Substitutions in a minibinder against pathogenesis-related protein 1

The starting design is a 70-residue minibinder that lays its second strand alongside a strand of its target, plant pathogenesis-related protein 1. All structures and binding changes here are computed, with none measured in the lab.

Target sequence: MEISQMGARYGAVILFLLLTSTTQANYLSLVNQFLAPQNAARAAIRMRPLVWDARLTHYAQWYANQRRKDCALRHSNGPYGENIFWGSGNGWTPAQAAAAWVSEGKWYNYWSNSCAGGQVCGHYTQIVWGRTRRVGCARVVCDGGRGVFMTCNYDPPGNYVGERPY

Starting design: MAEEYEVIIRATFELDGRLVGFSTTITGRLSSDAEVEAFAADLAELERLAARSIRPGRVYRATLRRKEPR

Here is the predicted structure of the unmutated complex.
Amino acid sequence: MEISQMGARYGAVILFLLLTSTTQANYLSLVNQFLAPQNAARAAIRMRPLVWDARLTHYAQWYANQRRKDCALRHSNGPYGENIFWGSGNGWTPAQAAAAWVSEGKWYNYWSNSCAGGQVCGHYTQIVWGRTRRVGCARVVCDGGRGVFMTCNYDPPGNYVGERPY
Amino acid sequence: MAEEYEVIIRATFELDGRLVGFSTTITGRLSSDAEVEAFAADLAELERLAARSIRPGRVYRATLRRKEPR
Repeated sequence: MEISQMGARYGAVILFLLLTSTTQANYLSLVNQFLAPQNAARAAIRMRPLVWDARLTHYAQWYANQRRKDCALRHSNGPYGENIFWGSGNGWTPAQAAAAWVSEGKWYNYWSNSCAGGQVCGHYTQIVWGRTRRVGCARVVCDGGRGVFMTCNYDPPGNYVGERPY
Repeated sequence: MAEEYEVIIRATFELDGRLVGFSTTITGRLSSDAEVEAFAADLAELERLAARSIRPGRVYRATLRRKEPR
């Protein structure tokens, strides 16, 4: 082993600091939990990543706060593309919601621009919509044990019928 | 020319043994009442076929409505 023990120690320390710092910040951050699965899906088709946007985040937080009382699976009727998630109980995380939305990609057929029969692909297609550039999301635990509500808003909006995401 | 219509597709089902629901916004540019009716009929057929699936616990609801002007 010709690599000096000092060089190996520094290399391991640097890698550990990068991995722990990056992993903790990414893993524990609500922003990164929402964004990482979505941008992984975009990277898988060589599409540029979504950029987290403060204005969309404030919109999402405002709307999620409105849903706290009823946890209803209702859209905000705003000018943005919108993916929403509700789950029973209080343990749903942003990464779980984003992963569930992205998982629809397994039913999406690129060549026909269609979704396998009996399935829904619209959350995935919004996430990988080529013209969409910005995203902002929020999570709320609803009152009275009604569940967890999460929403992501996308600008420019995607999911125009007859148009391809990519 | 064409009016924008919002399609709301709600799905509820079990994920990891817990009940969840998803929804997304879909926009149609539909230019006539006939196109709107045809699209609504397609969504109703999707709901009917999904309800007859052998995959219990999956529910689709589709709502078509005109988008409000900004």

Binder residues L19, G21, S23 and T25 form backbone hydrogen bonds with target S88, W86, I84 and E82, respectively. Between them, binder F22 sits in a largely aromatic pocket and T24 lies against target G122 and H123. Farther along, the strand meets the target loop from N159 to E163. Each mutant is made from, and compared with, the current lead, which is initially this design.

Is R to G at position 18, together with T to H at position 25, bad news for binding?

Result: Yes, predicted binding is worse. In the lead, binder R18 rests on target W92, while T25 packs against target H75 and hydrogen bonds to the backbone of E82. The mutant cannot be placed reliably on the target, so its contacts are unknown, and this pair alone cannot apportion blame.

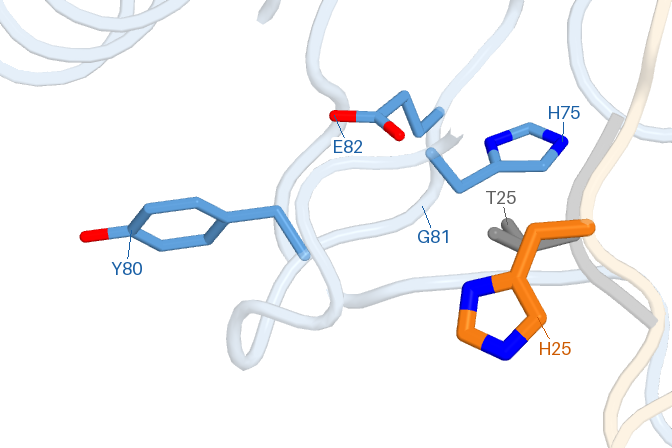
T to H at position 25, with the old side chain gray, the new one orange, and target H75, Y80, G81 and E82 blue. In every panel, a dashed line is a polar contact in that particular model; the text counts only contacts that most of the models share.

Does L to Y at position 19 compromise binding?

Result: Yes, binding is predicted to suffer. Binder L19 leans on target W86 while its backbone bonds to S88. A larger, more rigid tyrosine may fit poorly there, although no dependable arrangement emerges to confirm it.

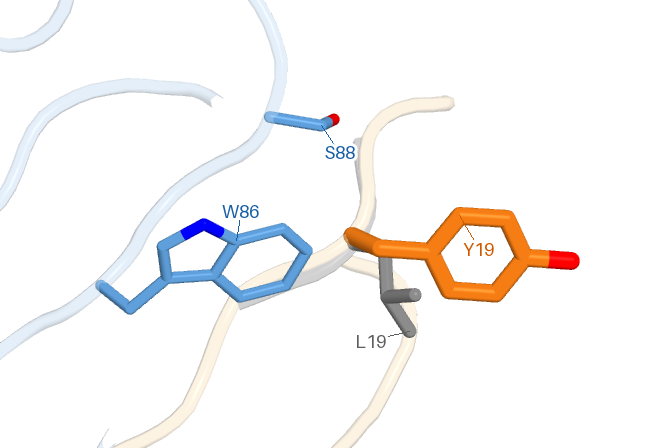
L to Y at position 19, beside target W86 and S88.

Are I to A at position 9 and T to S at position 24 tolerated without loss of affinity?

Result: No, predicted affinity falls. Binder I9, on the first strand, only grazes target V120, whereas T24 hydrogen bonds to target N83, N159 and the E82 backbone. Both substitutions remove nonpolar bulk and could loosen packing, but the mutant's placement is uncertain.

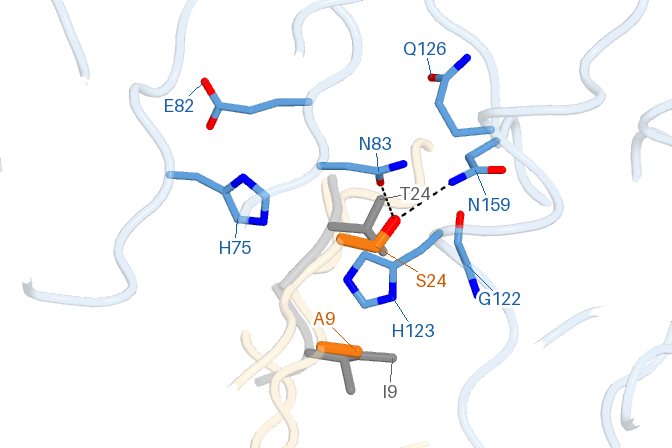
T to S at position 24 and I to A at position 9, with target residues including N83, G122 and H123.

Is T to H at position 25, by itself, a neutral change for binding?

Result: No, it is predicted to be detrimental, even with binder R18 retained. No reliable complex emerges. Threonine's branched side chain suits a strand, and a histidine ring may be unable to reproduce its fit against target H75 and E82.

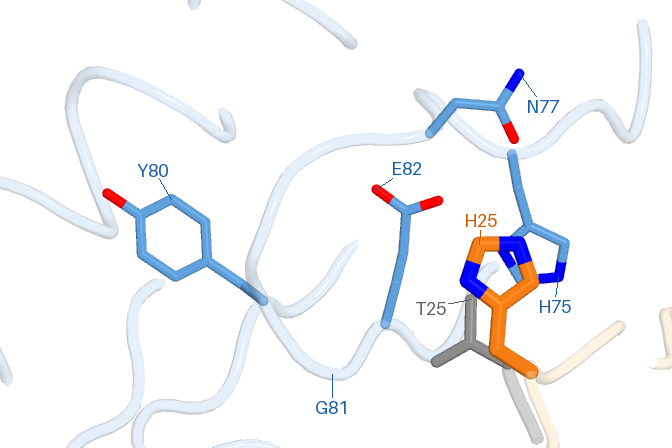
T to H at position 25, near target H75, N77 and E82.

Is binding worse or better with T to S at position 24 alone?

Result: Worse, in the prediction. Serine keeps the hydroxyl but lacks threonine's methyl group. This suggests that filling the space by target G122 and H123 matters beyond hydrogen bonding, though the new contacts cannot be established.

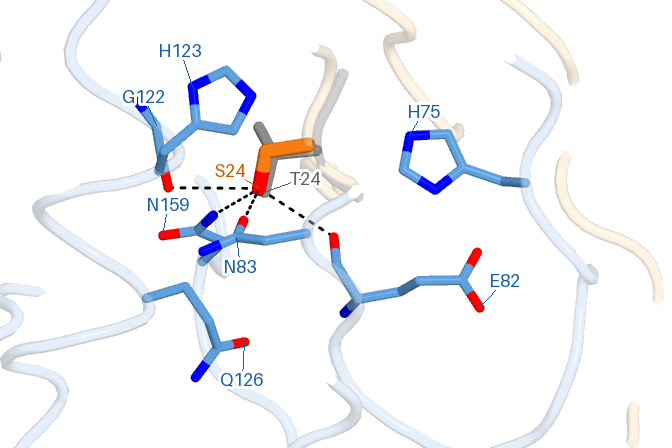
T to S at position 24, among target N83, G122, H123 and N159.

Do T to E at position 27 and R to H at position 58 spell trouble for binding?

Result: Yes, computed binding weakens. Binder T27 lies against target Y160 and pairs its backbone with N159 and V161, while binder R58, in a loop, hydrogen bonds to target Q119. Either site could be responsible, as the mutant has no trustworthy placement.

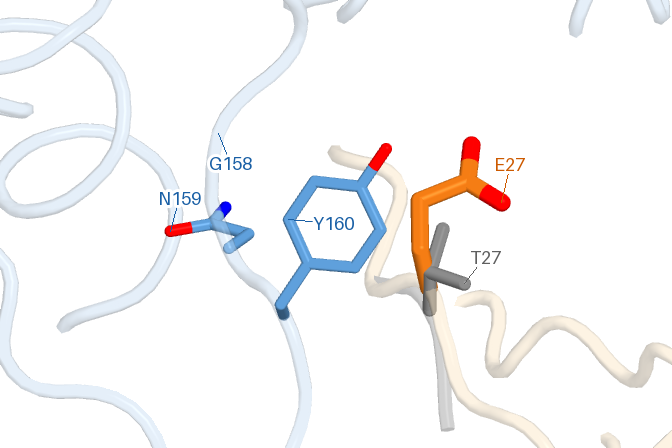
T to E at position 27, beside target G158, N159 and Y160.

Is binding compromised by R to V at position 18 plus T to H at position 24?

Result: Yes, it is expected to weaken. Valine has less reach toward target W92 than arginine, and histidine may crowd threonine's site by target H123. Without a credible complex, both explanations remain inferences.

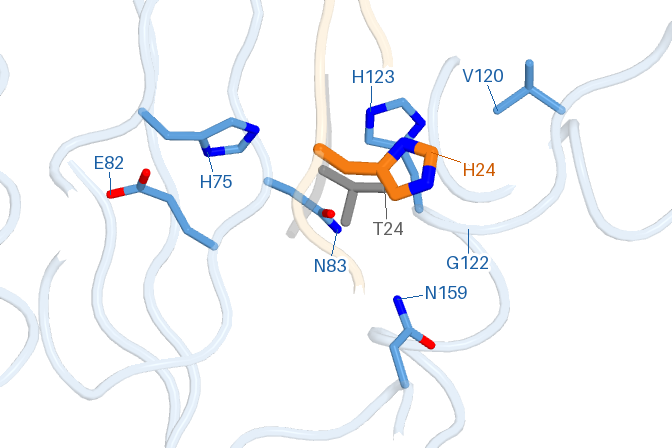
T to H at position 24, near target H75, G122 and H123.

Can the binder take T to E at position 24 without losing affinity?

Result: No, modelled affinity drops, and the mutant's position on the target is unresolved. Glutamate brings length and charge to a closely packed site. Together with the serine result, this suggests a preference for a compact, branched side chain.

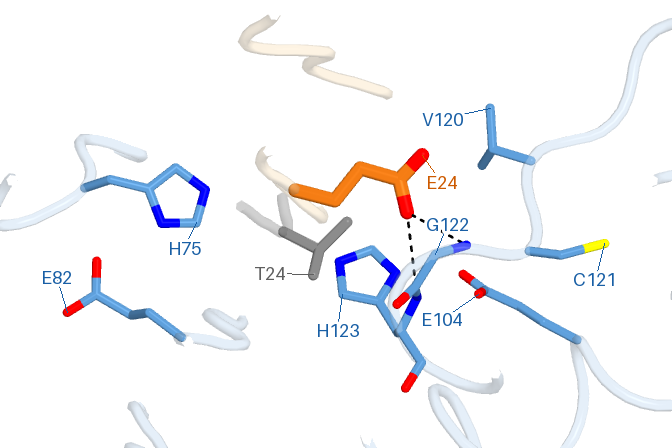
T to E at position 24, with target E82, E104, G122 and H123.

Is combining T to L at position 27 with R to L at position 58 neutral for binding?

Result: No, the prediction is unfavorable. Leucine cannot replace the side-chain hydrogen bond from binder R58 to target Q119, and it may suit the strand beside target Y160 less well than threonine. No reliable contacts are available to separate these possibilities.

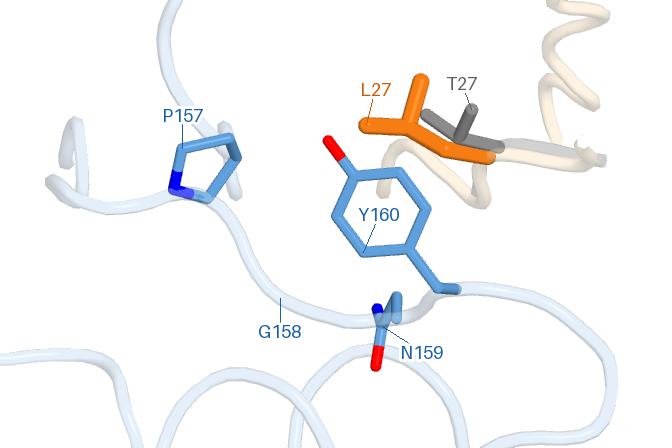
T to L at position 27, alongside target P157 through Y160.

Does S to H at position 23 make binding worse or better?

Result: Predicted binding is worse, so the starting design remains the lead. Binder S23 nestles against target L73, H75 and I84 and hydrogen bonds to H75. A rigid ring may be awkward there, but the complex is too uncertain to show it.

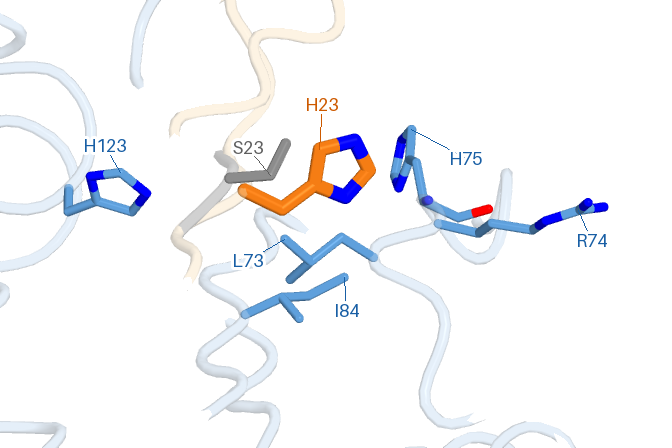
S to H at position 23, near target L73, H75 and I84.

Is F to L at position 22 bad news for binding?

Result: No, predicted binding improves greatly, and this mutant becomes the current lead. Leucine touches the same target residues as phenylalanine: F85, A100, W101 and H123. Binder L46 gains contact with target V120, while binder S23 loses its packing against I84, T24 its hydrogen bond to N159, and T25 its backbone pairing with E82. These contacts do not explain so large a gain; the smaller, more flexible side chain may simply fit the pocket more comfortably.

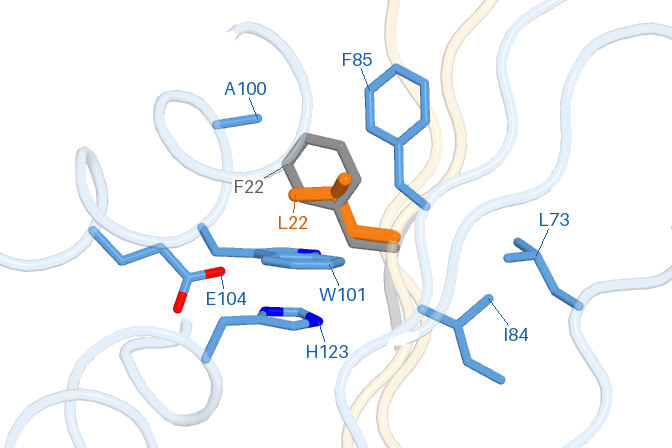
F to L at position 22, among target F85, A100, W101 and H123.

Does E to G at position 4 compromise binding?

Result: Yes, modelled binding is weaker. Binder E4 only brushes target Y160, and glycine makes no steady contact. Binder L46 also loses target V120. Glycine's flexibility may unsettle the first strand, which would matter even with little direct contact at stake.

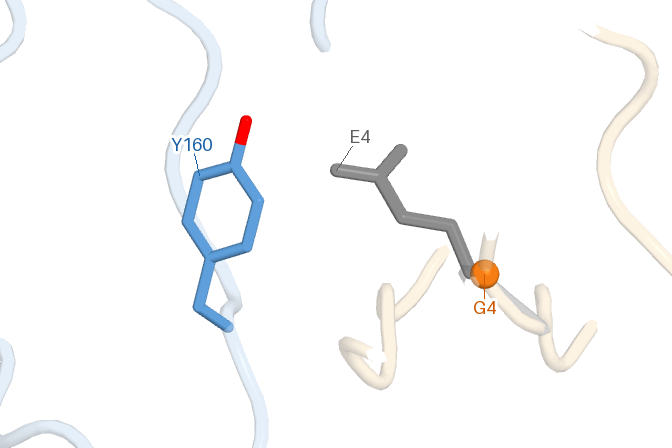
E to G at position 4, with target Y160.

Is S to E at position 23 tolerated without loss of affinity?

Result: Yes, predicted affinity is about the same, and the lead keeps serine. Glutamate preserves the contacts with target L73, H75, I84 and H123 and adds a hydrogen bond to the H75 backbone. Binder R58 gains a salt bridge to target E104, and binder Y60 a bond to the backbone of target V120. Extra polar contacts need not help, perhaps because they replace bonds to water.

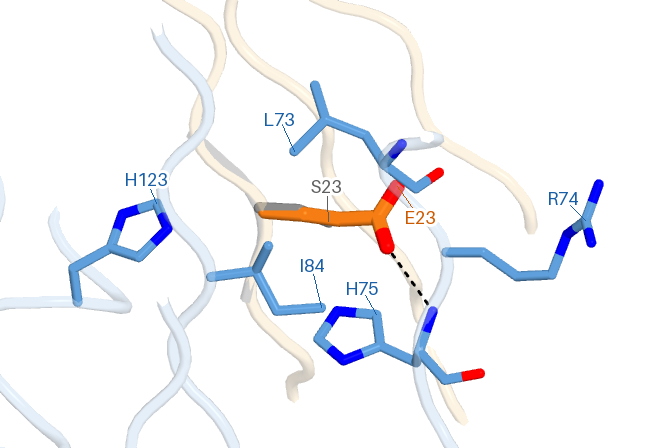
S to E at position 23, beside target L73, R74 and H75.

Is T to Y at position 27 neutral as far as binding goes?

Result: No, it is computed to be detrimental. Tyrosine retains the contacts with target N159, Y160 and V161 and adds a hydrogen bond to the backbone of target Y80. Binder K67 gains a bond to target G78, while binder L46 loses target V120. The contacts offer no clear cause, though threonine's preference for strands may matter.

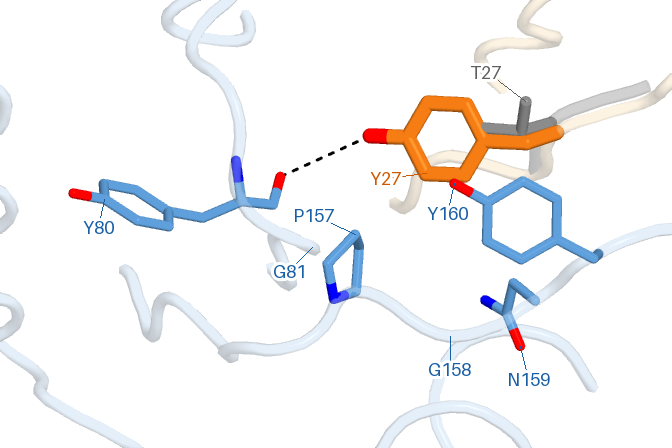
T to Y at position 27, with target Y80, N159 and Y160.

Is binding worse or better with L to H at position 19 and R to P at position 29?

Result: Far worse, by prediction. Binder H19 keeps leucine's contacts with target W86 and S88. Proline gives up arginine's salt bridge to target E163 and most of its contact with Y160, and it generally disrupts strands. That makes it a plausible culprit, but histidine may contribute too.

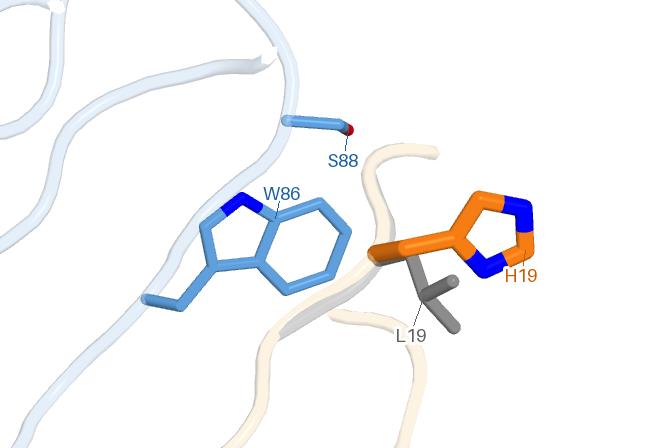
L to H at position 19, next to target W86 and S88.

Does G to V at position 28 spell trouble for binding?

Result: No, predicted binding improves, and V28 joins L22 in the current lead. Glycine scarcely reaches target V161, whereas valine packs against it. In the binder's helix, A50 gains target G118, while F39 and L46 lose target V161 and V120, respectively. Valine probably helps by supplying nonpolar surface and steadying the strand.

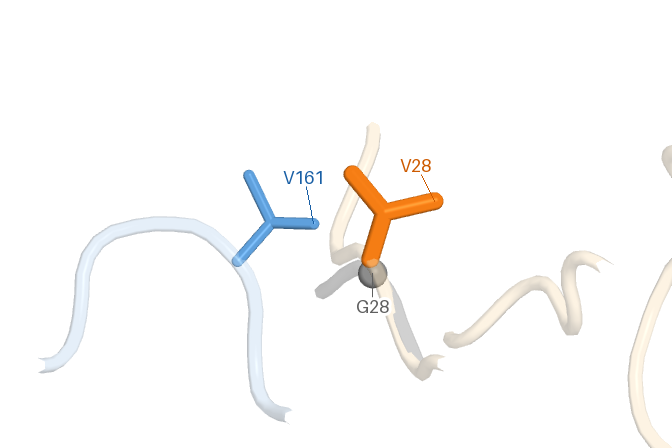
G to V at position 28, beside target V161.

Do T to V at position 24 and Y to L at position 60 compromise binding?

Result: No, together they strengthen predicted binding, and both are kept. Valine, shaped much like threonine, retains the packing against target G122 and H123 and the backbone bonds to H75 and H123, but loses the hydroxyl's bonds to E82 and N83. On the binder's third strand, L60 keeps target V120 and gives up Q119. Binder T25 regains backbone pairing with target E82, binder F39 and L49 pick up target V161 and G117, and binder R58 loses a contact with target W107. Neither substitution can be credited alone.

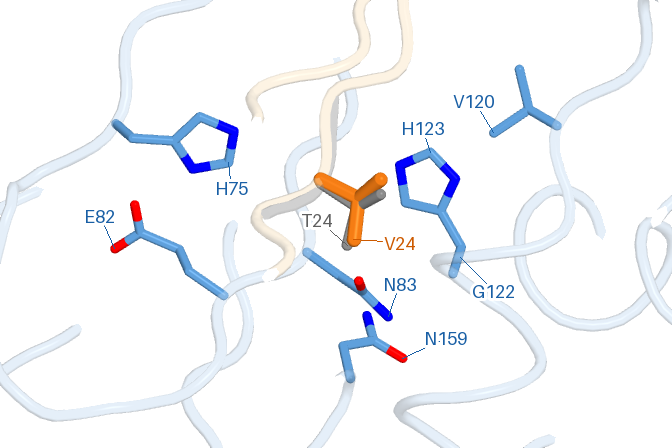
T to V at position 24, among target H75, N83, G122 and H123.

This mutant is the best overall. It carries L22, V24, V28 and L60 and is predicted to bind far better than the starting design.

Final design: MAEEYEVIIRATFELDGRLVGLSVTITVRLSSDAEVEAFAADLAELERLAARSIRPGRVLRATLRRKEPR

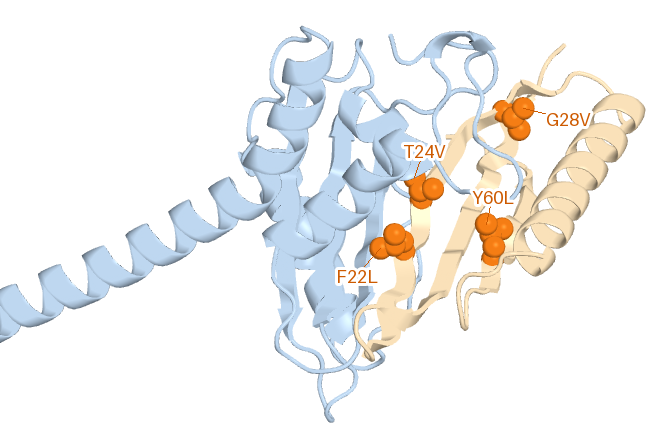
The whole final complex, with the target pale blue, the binder pale orange and side chains that differ from the start as orange spheres.

The predictions favor a binder whose second strand, from position 18 to 29, carries the interface, pairing its backbone with the target from E82 to S88 and at N159 and V161. They prefer leucine to phenylalanine at position 22, in the pocket lined by target F85 and W101, and valine to glycine at position 28, against target V161. Position 24 appears to need a compact, branched side chain, with valine doing well when accompanied by leucine at position 60. Position 23 accepts serine or glutamate, both able to hydrogen bond to target H75.

The predictions also favor keeping binder L19 against target W86, threonines at positions 25 and 27, and probably R29 near target E163. They weigh against tyrosine at 19 or 27, histidine at 23 or 25, serine or glutamate at 24, and glycine at 4. Histidine at 24 and proline at 29 look risky as well, though each appears only alongside another substitution.